# Recognition of RsfS by a helical minibinder

The surface that this binder covered on the ribosomal silencing factor RsfS consisted of a stretch of β-sheet bordered by loops and helical segments. Aromatic and aliphatic side chains lay across it, with several acidic residues alongside. The 70-residue minibinder met this surface mainly through its first helix, with further contacts from its second.

Target sequence: MTTTPDTLTPADVARLAVDLAADKLASDIVMLDLRELTVFADYFVVMTADSVRQIEALEEDLSDAMEEAGVARHHREGTPASGWVLLDFADVIVHIFGPEEREFFGLERLWSRAPQVVRIL

Starting binder sequence: MNEREEEGVRQMGELIEKNLKKAFENPEVDPEDELEEVLEYVKEFAPGNEVLFEALKRKAEEFYEELKAQ

Co-folded model of the target and the binder:
């Protein structure tokens, strides 16, 4: 019988978000390592969803998966209709964008110096 | 400001607030230095958009002063 670790590391939390996003067919998924930049979090996970309904579903599924894994959600900002939802899991922040909003806000450009640990087109 | 810019102020403002709270909680970080770094990111987020830049700058400075006063 194997035991589950008591707490996931920030990297494990970010990877969970990446894996779930890929499983749910989000596109252009990027995991950014911010630890040497130290501005906001240890990792950003950025993804694109093609519709308001897909953004809504990703938000709900990510929140549920994190809760099941014992990861507290500290904050949530934005709405699926706005095309940018932010889910704050403490040291990991997940950004779900619509395609136009992904381009307009350019978060990858802003943190272009952050290593991209994972990238799934 | 249009609706997309207003949304950017809300979302980037949230990231700014989180960052400044962490700076004040960490004794190894000078919050004033962190505010200056935040403003550099705000400038890059709103390149050539003075209205968006000023809105975010005001938000950052207001959060900083609120946290400093606590």
């Amino acid at each position: 019988m194997t035991t589950t670790p008591d707490t996931l590391t920030p990297a494990d939390v970010a990877r969970l978000a990446v894996d779930l996003a890929a499983d749910k067919l989000a596109s252009d998924i990027v995991m950014l390592d911010l630890r040497e930049l130290t501005v906001f979090a240890d990792y950003f996970v950025v993804m694109t969803a093609d519709s308001v309904r897909q953004i809504e579903a990703l938000e709900e599924d990510l929140s549920d998966a994190m809760e099941e894994a014992g990861v507290a959600r500290h904050h949530r900002e934005g709405t699926p209709a706005s095309g940018w939802v932010l889910l704050d899991f403490a040291d990991v922040i997940v950004h779900i964008f619509g395609p136009e909003e992904r381009e307009f806000f350019g978060l990858e450009r802003l943190w272009s110096r952050a290593p991209q640990v994972v990238r799934i087109l | 400001m249009n609706e997309r810019e207003e949304e950017g102020v809300r979302q980037m403002g949230e990231l700014i607030e989180k960052n400044l709270k962490k700076a004040f909680e960490n004794p190894e970080v000078d919050p004033e230095d962190e505010l200056e770094e935040v403003l550099e990111y705000v400038k890059e987020f709103a390149p050539g958009n003075e209205v968006l830049f000023e809105a975010l700058k005001r938000k950052a400075e207001e959060f900083y002063e609120e946290l400093k006063a606590q």

Every structure and every effect on binding described here was computed, not measured. Each round made one mutation in the template, meaning the best design up to that point.

## The second helix and the hydrophobic face of the first

Round 1 changed glutamate 44 to arginine in the binder's second helix, and predicted binding was weaker. The glutamate had only grazed the target's Arg109 and Leu110. A positive charge near Arg109 may have been unfavorable, but the variant could not be placed reliably on the target, so this remained an inference.

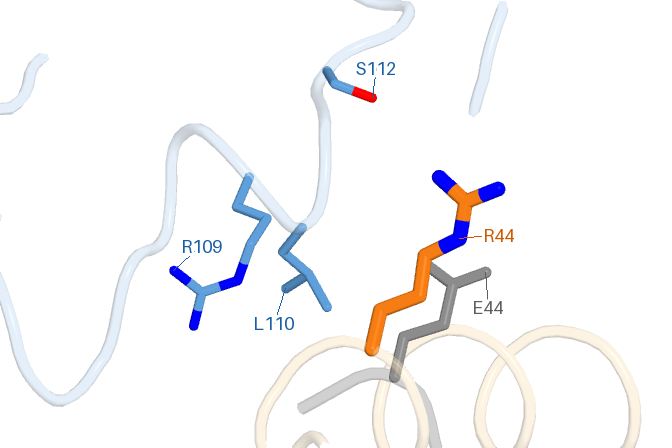
Glutamate 44 (gray, old side chain) to arginine (orange, new side chain), with target Arg109, Leu110 and Ser112 in blue. Only one of the repeated predictions is pictured each time, with dashes for its possible hydrogen bonds; the description keeps to bonds found in a majority of the models.

In round 2, leucine 15 to phenylalanine, in the first helix, was predicted to be severely damaging. The leucine had nestled among the target's Phe40, Phe44, Leu86, Ile93 and His95, whereas the variant had no dependable binding mode. Both side chains are hydrophobic, so the likely difficulty was fitting a larger, rigid ring into the same space.

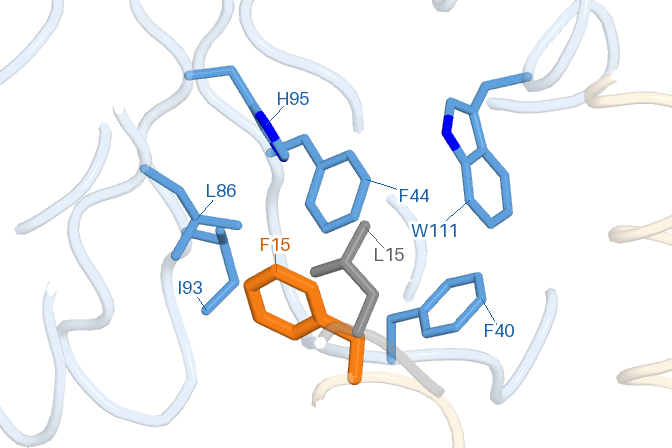
Leucine 15 to phenylalanine, among target Phe40, Phe44, Leu86, Ile93 and His95.

Glutamate 34 to threonine, in round 3, was predicted to be tolerated. This second-helix residue had brushed the target's Thr38 and Val39, and the shorter threonine made no lasting contact. There was apparently little to lose here. With no gain either, the starting design remained the template.

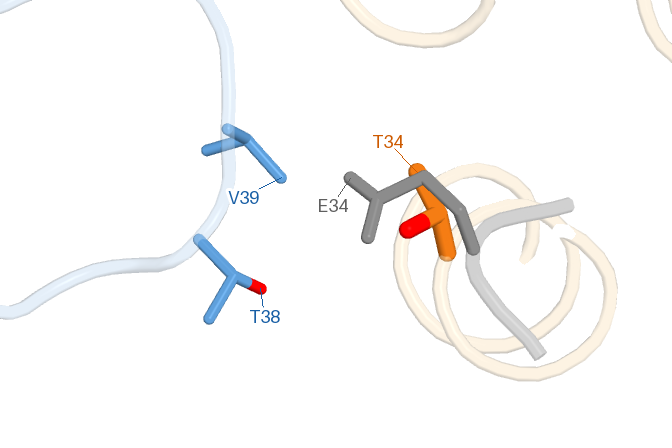
Glutamate 34 to threonine, near target Thr38 and Val39.

Round 4 changed methionine 12 to glycine in the first helix, and the variant underperformed in silico. The methionine had only lightly touched the target's Phe40, Trp84, Leu107 and Leu110, yet without it the binder's placement became uncertain. Glycine may have both left a gap and loosened the helix.

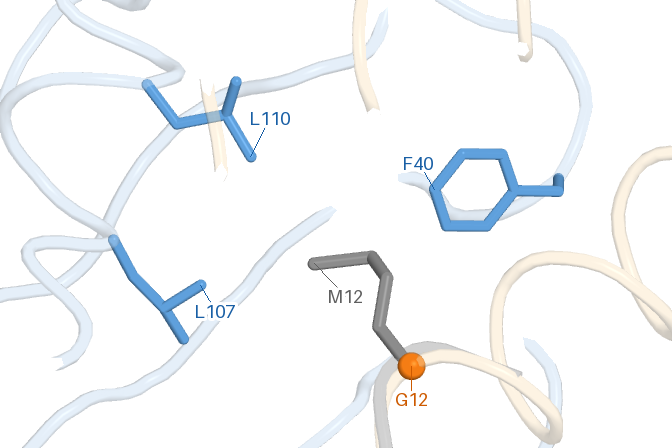
Methionine 12 to glycine, with target Phe40, Leu107 and Leu110.

Tyrosine 41 to methionine, in round 5, left predicted binding about the same and was not carried forward. From the second helix, the tyrosine had rested against the target's Val39, Leu110 and Trp111. Methionine kept only Leu110, suggesting that a flexible nonpolar chain could stand in for the ring in this template.

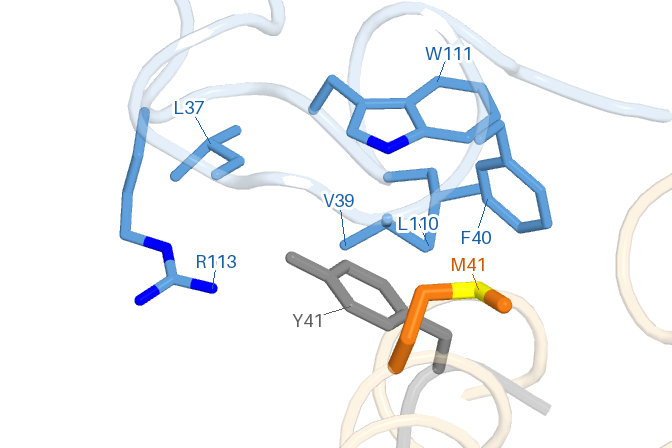
Tyrosine 41 to methionine, with target Val39, Leu110, Trp111 and their neighbors.

## The first helix, from the target's Phe40 loop to its Phe105

In round 6, isoleucine 16 to lysine made predicted binding much weaker. The isoleucine had made only glancing contact with the target's Phe40, too little to explain so large a loss, and the variant yielded no trustworthy complex. A charge here may have disturbed the binder's own hydrophobic packing.

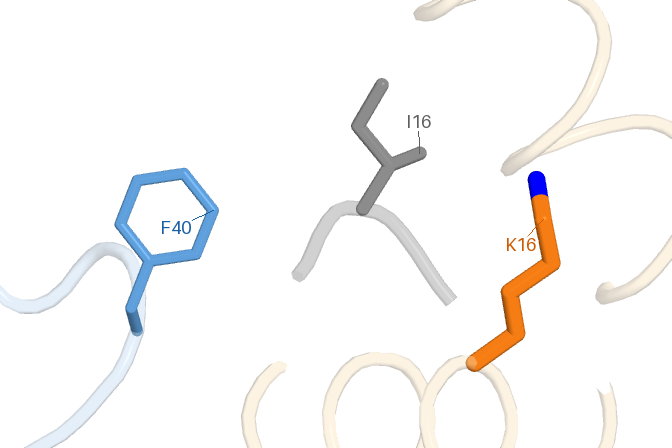
Isoleucine 16 to lysine near target Phe40, with the variant laid onto the earlier design's pose.

Round 7 changed asparagine 19 to methionine, which was predicted to be highly advantageous, and the variant became the template. The asparagine had touched the target's Val39 and Phe40 and hydrogen-bonded to the Val39 backbone. Methionine lay against Phe40 alone. A pliable nonpolar chain probably suited that ring better than an amide, which is costly to withdraw from water. Elsewhere, binder Lys22 lost its salt bridge to target Asp91, while binder Arg10 gained one to target Glu77.

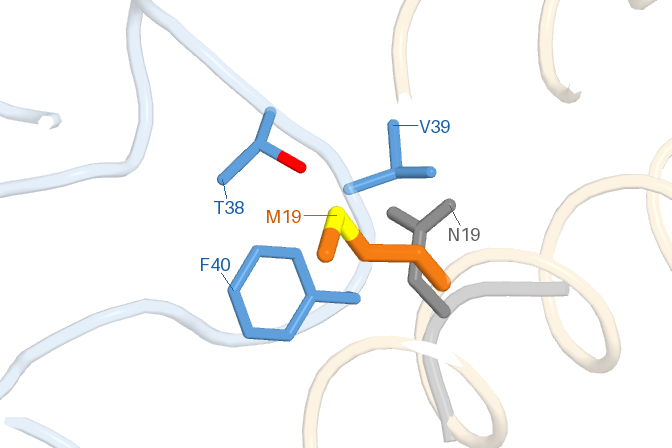
Asparagine 19 to methionine, beside target Thr38, Val39 and Phe40.

With glycine 8 to tyrosine, round 8 greatly underperformed the new template in silico. The glycine had sat just within reach of the target's Trp84 and Phe105, and no reliable arrangement emerged for the tyrosine variant. The absence of a side chain may have been what let the helix approach those rings.

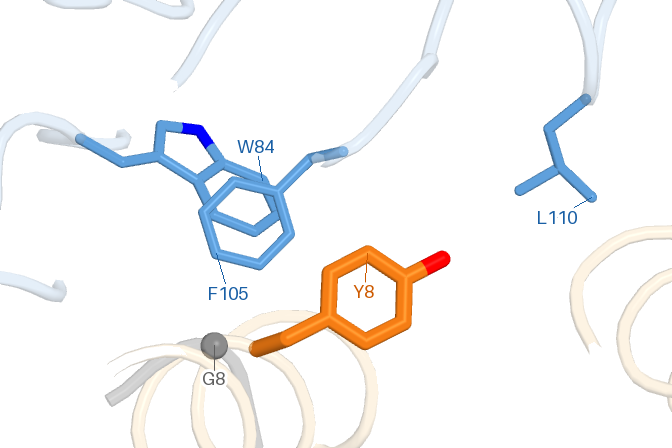
Glycine 8 to tyrosine, with target Trp84, Phe105 and Leu110.

Arginine 4 to methionine, in round 9, gave stronger predicted binding and was kept. The arginine had formed salt bridges with the target's Glu100 and Glu101 while leaning on Phe104 and Phe105. Methionine packed against the same residues without pairing charges. Exposed salt bridges often contribute little, so nonpolar cover for the rings may have been worth more. Binder Glu7 and Gln11 also gained hydrogen bonds, to target Ser82 and the backbone of target Glu77 respectively.

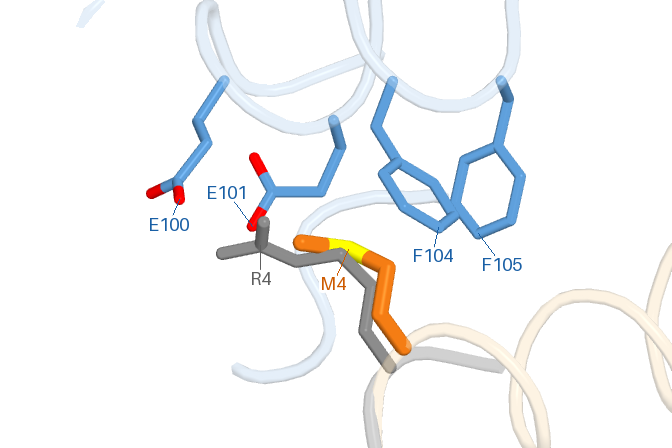
Arginine 4 to methionine, with target Glu100, Glu101, Phe104 and Phe105.

## Around the target's Trp111, Phe40 and Asp88

Round 10 changed tyrosine 41 to tryptophan, and predicted binding was far weaker. In this template the tyrosine had packed against the target's Leu110 and Trp111 and hydrogen-bonded to the latter. Tryptophan kept the packing without the bond, and binder Met12 and Glu44 lost contact with Leu110. Since methionine had been tolerated earlier, excess bulk seemed a better explanation than the missing hydroxyl alone.

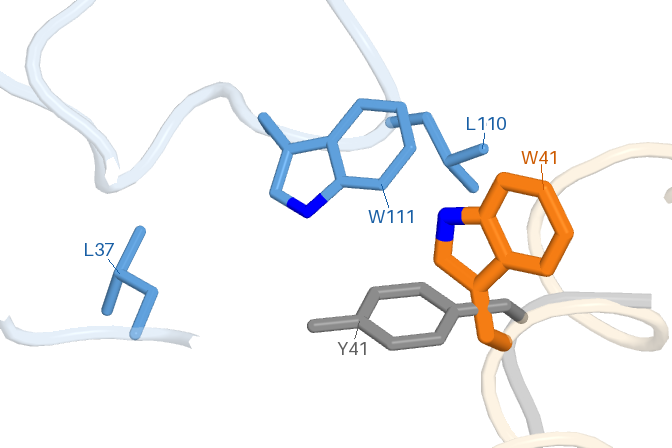
Tyrosine 41 to tryptophan, with target Leu37, Leu110 and Trp111.

In round 11, lysine 18 to leucine, in the first helix, was predicted to be highly damaging. The lysine had lain along the target's Phe40 and Ile93, forming a salt bridge with Asp88 and a hydrogen bond to the Ala90 backbone. Leucine could make neither polar interaction. It met the target's Phe40, His75, Leu86 and Asp88 in a shifted pose that separated binder Met4 from target Phe105.

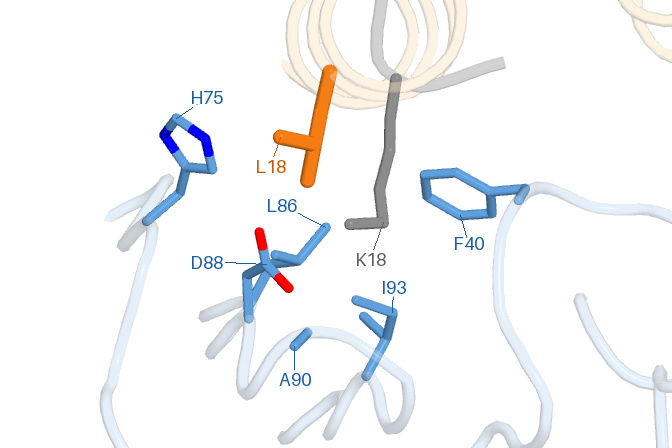
Lysine 18 to leucine, with target Phe40, His75, Leu86, Asp88, Ala90 and Ile93.

Methionine 19 to tyrosine, in round 12, underperformed in silico by a wide margin. The template's methionine reached both Phe40 and Trp111 of the target, whereas tyrosine lay along Thr38, Val39 and Phe40. Binder Leu15 and Lys22 gained contacts, but Met12 and Glu44 came away from target Leu110. The rigid ring probably could not settle where the flexible chain had.

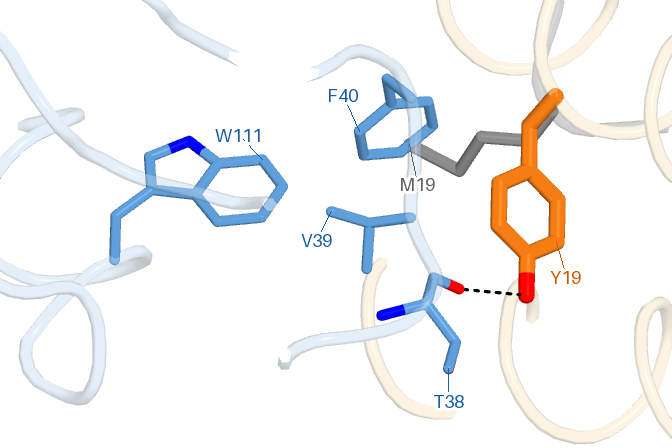
Methionine 19 to tyrosine, with target Thr38, Val39, Phe40 and Trp111.

## Beside the target's Ser82 and Trp84

Round 13 changed glutamate 7 to aspartate in the first helix, weakening predicted binding. Aspartate still touched the target's Ser82 but lacked the glutamate's hydrogen bond to it, and binder Gln11 lost its bond to the backbone of target Glu77. With the charge unchanged, shorter reach was the likely cause.

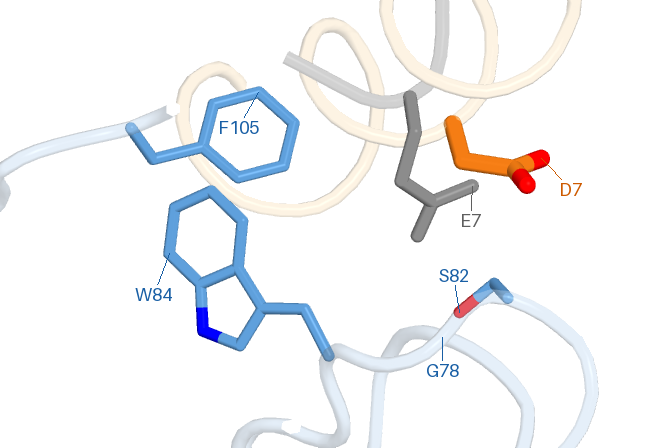
Glutamate 7 to aspartate, with target Gly78, Ser82, Trp84 and Phe105.

Glycine 8 to phenylalanine, in round 14, was predicted to be severely damaging. The glycine had skimmed the target's Trp84 and Phe105, and the variant, like its tyrosine counterpart, could not be positioned with confidence. The shared result pointed to the size of the ring, with or without a hydroxyl.

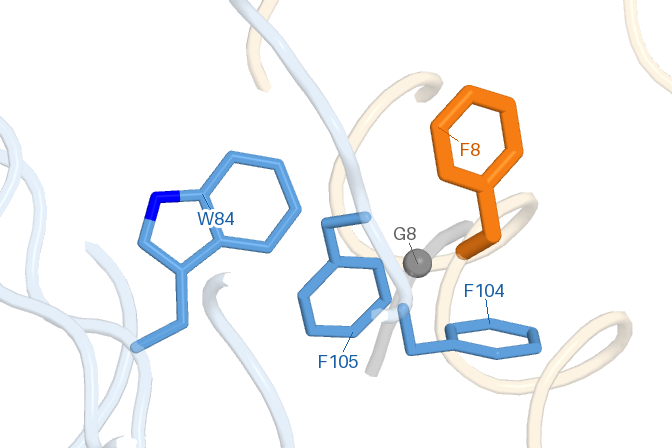
Glycine 8 to phenylalanine, with target Trp84, Phe104 and Phe105.

## The target's Asp88 region and Phe105 patch

In round 15, lysine 18 to tyrosine gave much weaker predicted binding. Tyrosine hydrogen-bonded to the target's Asp88 and touched Phe40, His75, Glu77 and Leu86, but the salt bridge and the bond to Ala90 were gone, and the binder shifted again. Taken with the leucine variant, this suggested that lysine's charged tip helped hold the helix in register.

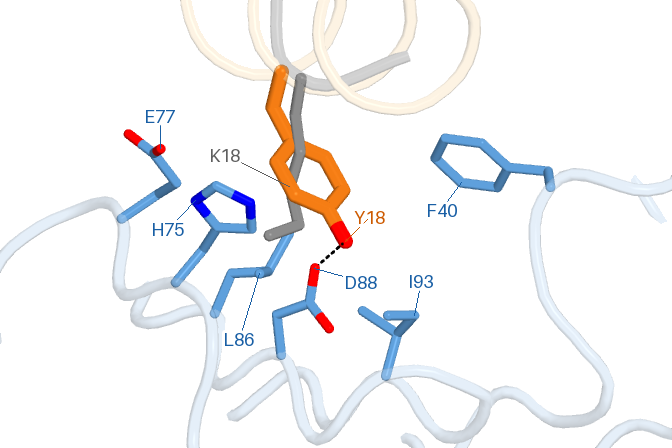
Lysine 18 to tyrosine near target Phe40, His75, Leu86 and Asp88, with the old binder laid onto the new pose.

Round 16 changed phenylalanine 45 to leucine in the second helix, and the variant heavily underperformed in silico. The ring had packed among the target's Trp84, Phe105, Leu107 and Leu110, whereas leucine scarcely reached Phe105. Binder Tyr41 also lost its hydrogen bond to target Trp111. Leucine appeared too small to span this patch.

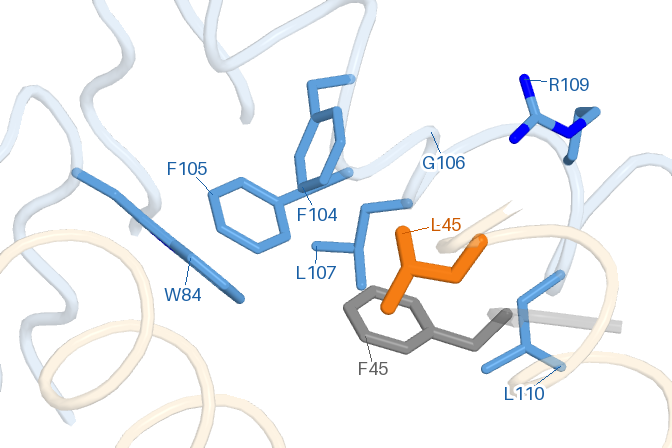
Phenylalanine 45 to leucine, with target Trp84, Phe105, Leu107, Leu110 and their neighbors.

Glutamate 14 to tyrosine, in round 17, outperformed the template in silico and was carried forward. This first-helix glutamate had hydrogen-bonded to the target's His75, but lay near the like charges of Glu77 and Asp88. Tyrosine kept the packing against target His75 and Leu86 and hydrogen-bonded to Asp88 instead. It probably relieved the repulsion while offering the sheet a broader face.

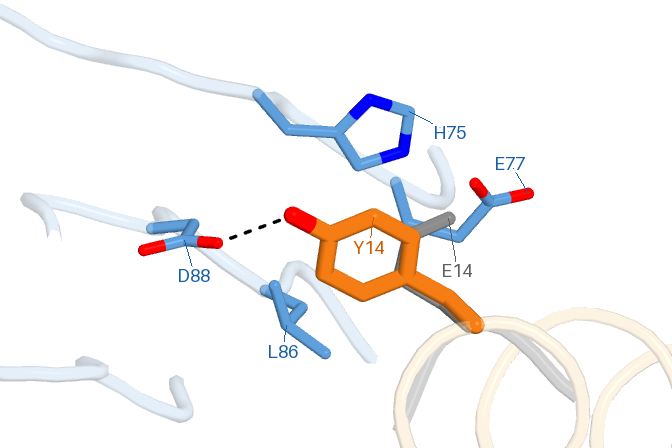
Glutamate 14 to tyrosine, with target His75, Glu77, Leu86 and Asp88.

Round 18 repeated phenylalanine 45 to leucine on the template carrying Tyr14, and predicted binding was weaker, though by less than before. This time leucine held on to the target's Phe105 and Leu110 but lost Trp84, again consistent with incomplete coverage of the patch. Phenylalanine was retained.

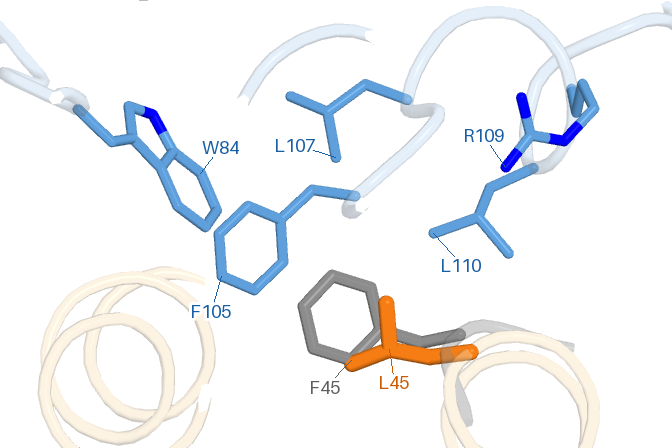
Phenylalanine 45 to leucine, with target Trp84, Phe105, Leu107, Arg109 and Leu110.

## The interface as a whole

The best design of the series was that of round 17, combining arginine 4 to methionine, glutamate 14 to tyrosine and asparagine 19 to methionine. Its predicted binding was far stronger than that of the starting design, and its interface was modelled with confidence.

Final binder sequence: MNEMEEEGVRQMGYLIEKMLKKAFENPEVDPEDELEEVLEYVKEFAPGNEVLFEALKRKAEEFYEELKAQ

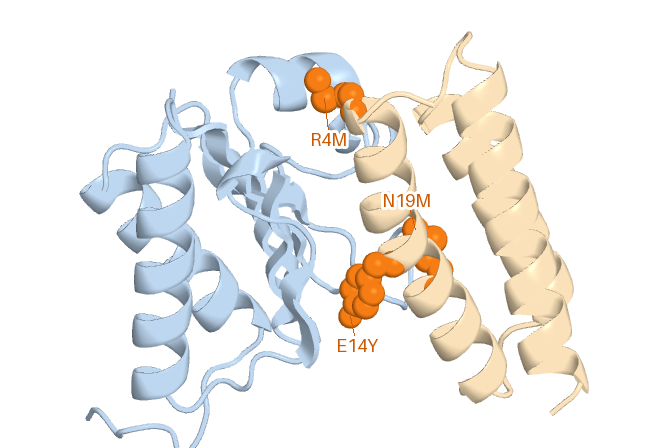
The whole final complex, with RsfS pale blue, the binder pale orange and the side chains that differ from the start as orange spheres.

The predictions favored nonpolar side chains sized to each part of the target's hydrophobic surface. Flexible methionines suited its aromatic rings, with binder Met4 against target Phe104 and Phe105, and binder Met19 against target Phe40 and Trp111. Between them, the preferred binder residues were glycine at position 8, methionine at 12 and leucine at 15. On the second helix, Phe45 spanned the target's Trp84, Phe105 and Leu110, while position 41 accepted tyrosine or, in the starting design, methionine.

Among polar contacts, the predictions favored binder Lys18 and the uncharged Tyr14 as partners for target Asp88, and a glutamate at binder position 7, long enough to hydrogen-bond to target Ser82. They disfavored aromatic rings at binder positions 8, 15 and 19, tryptophan at 41, the smaller residues tried at 7, 12 and 45, positive charge at 16 or 44, and loss of the lysine at 18.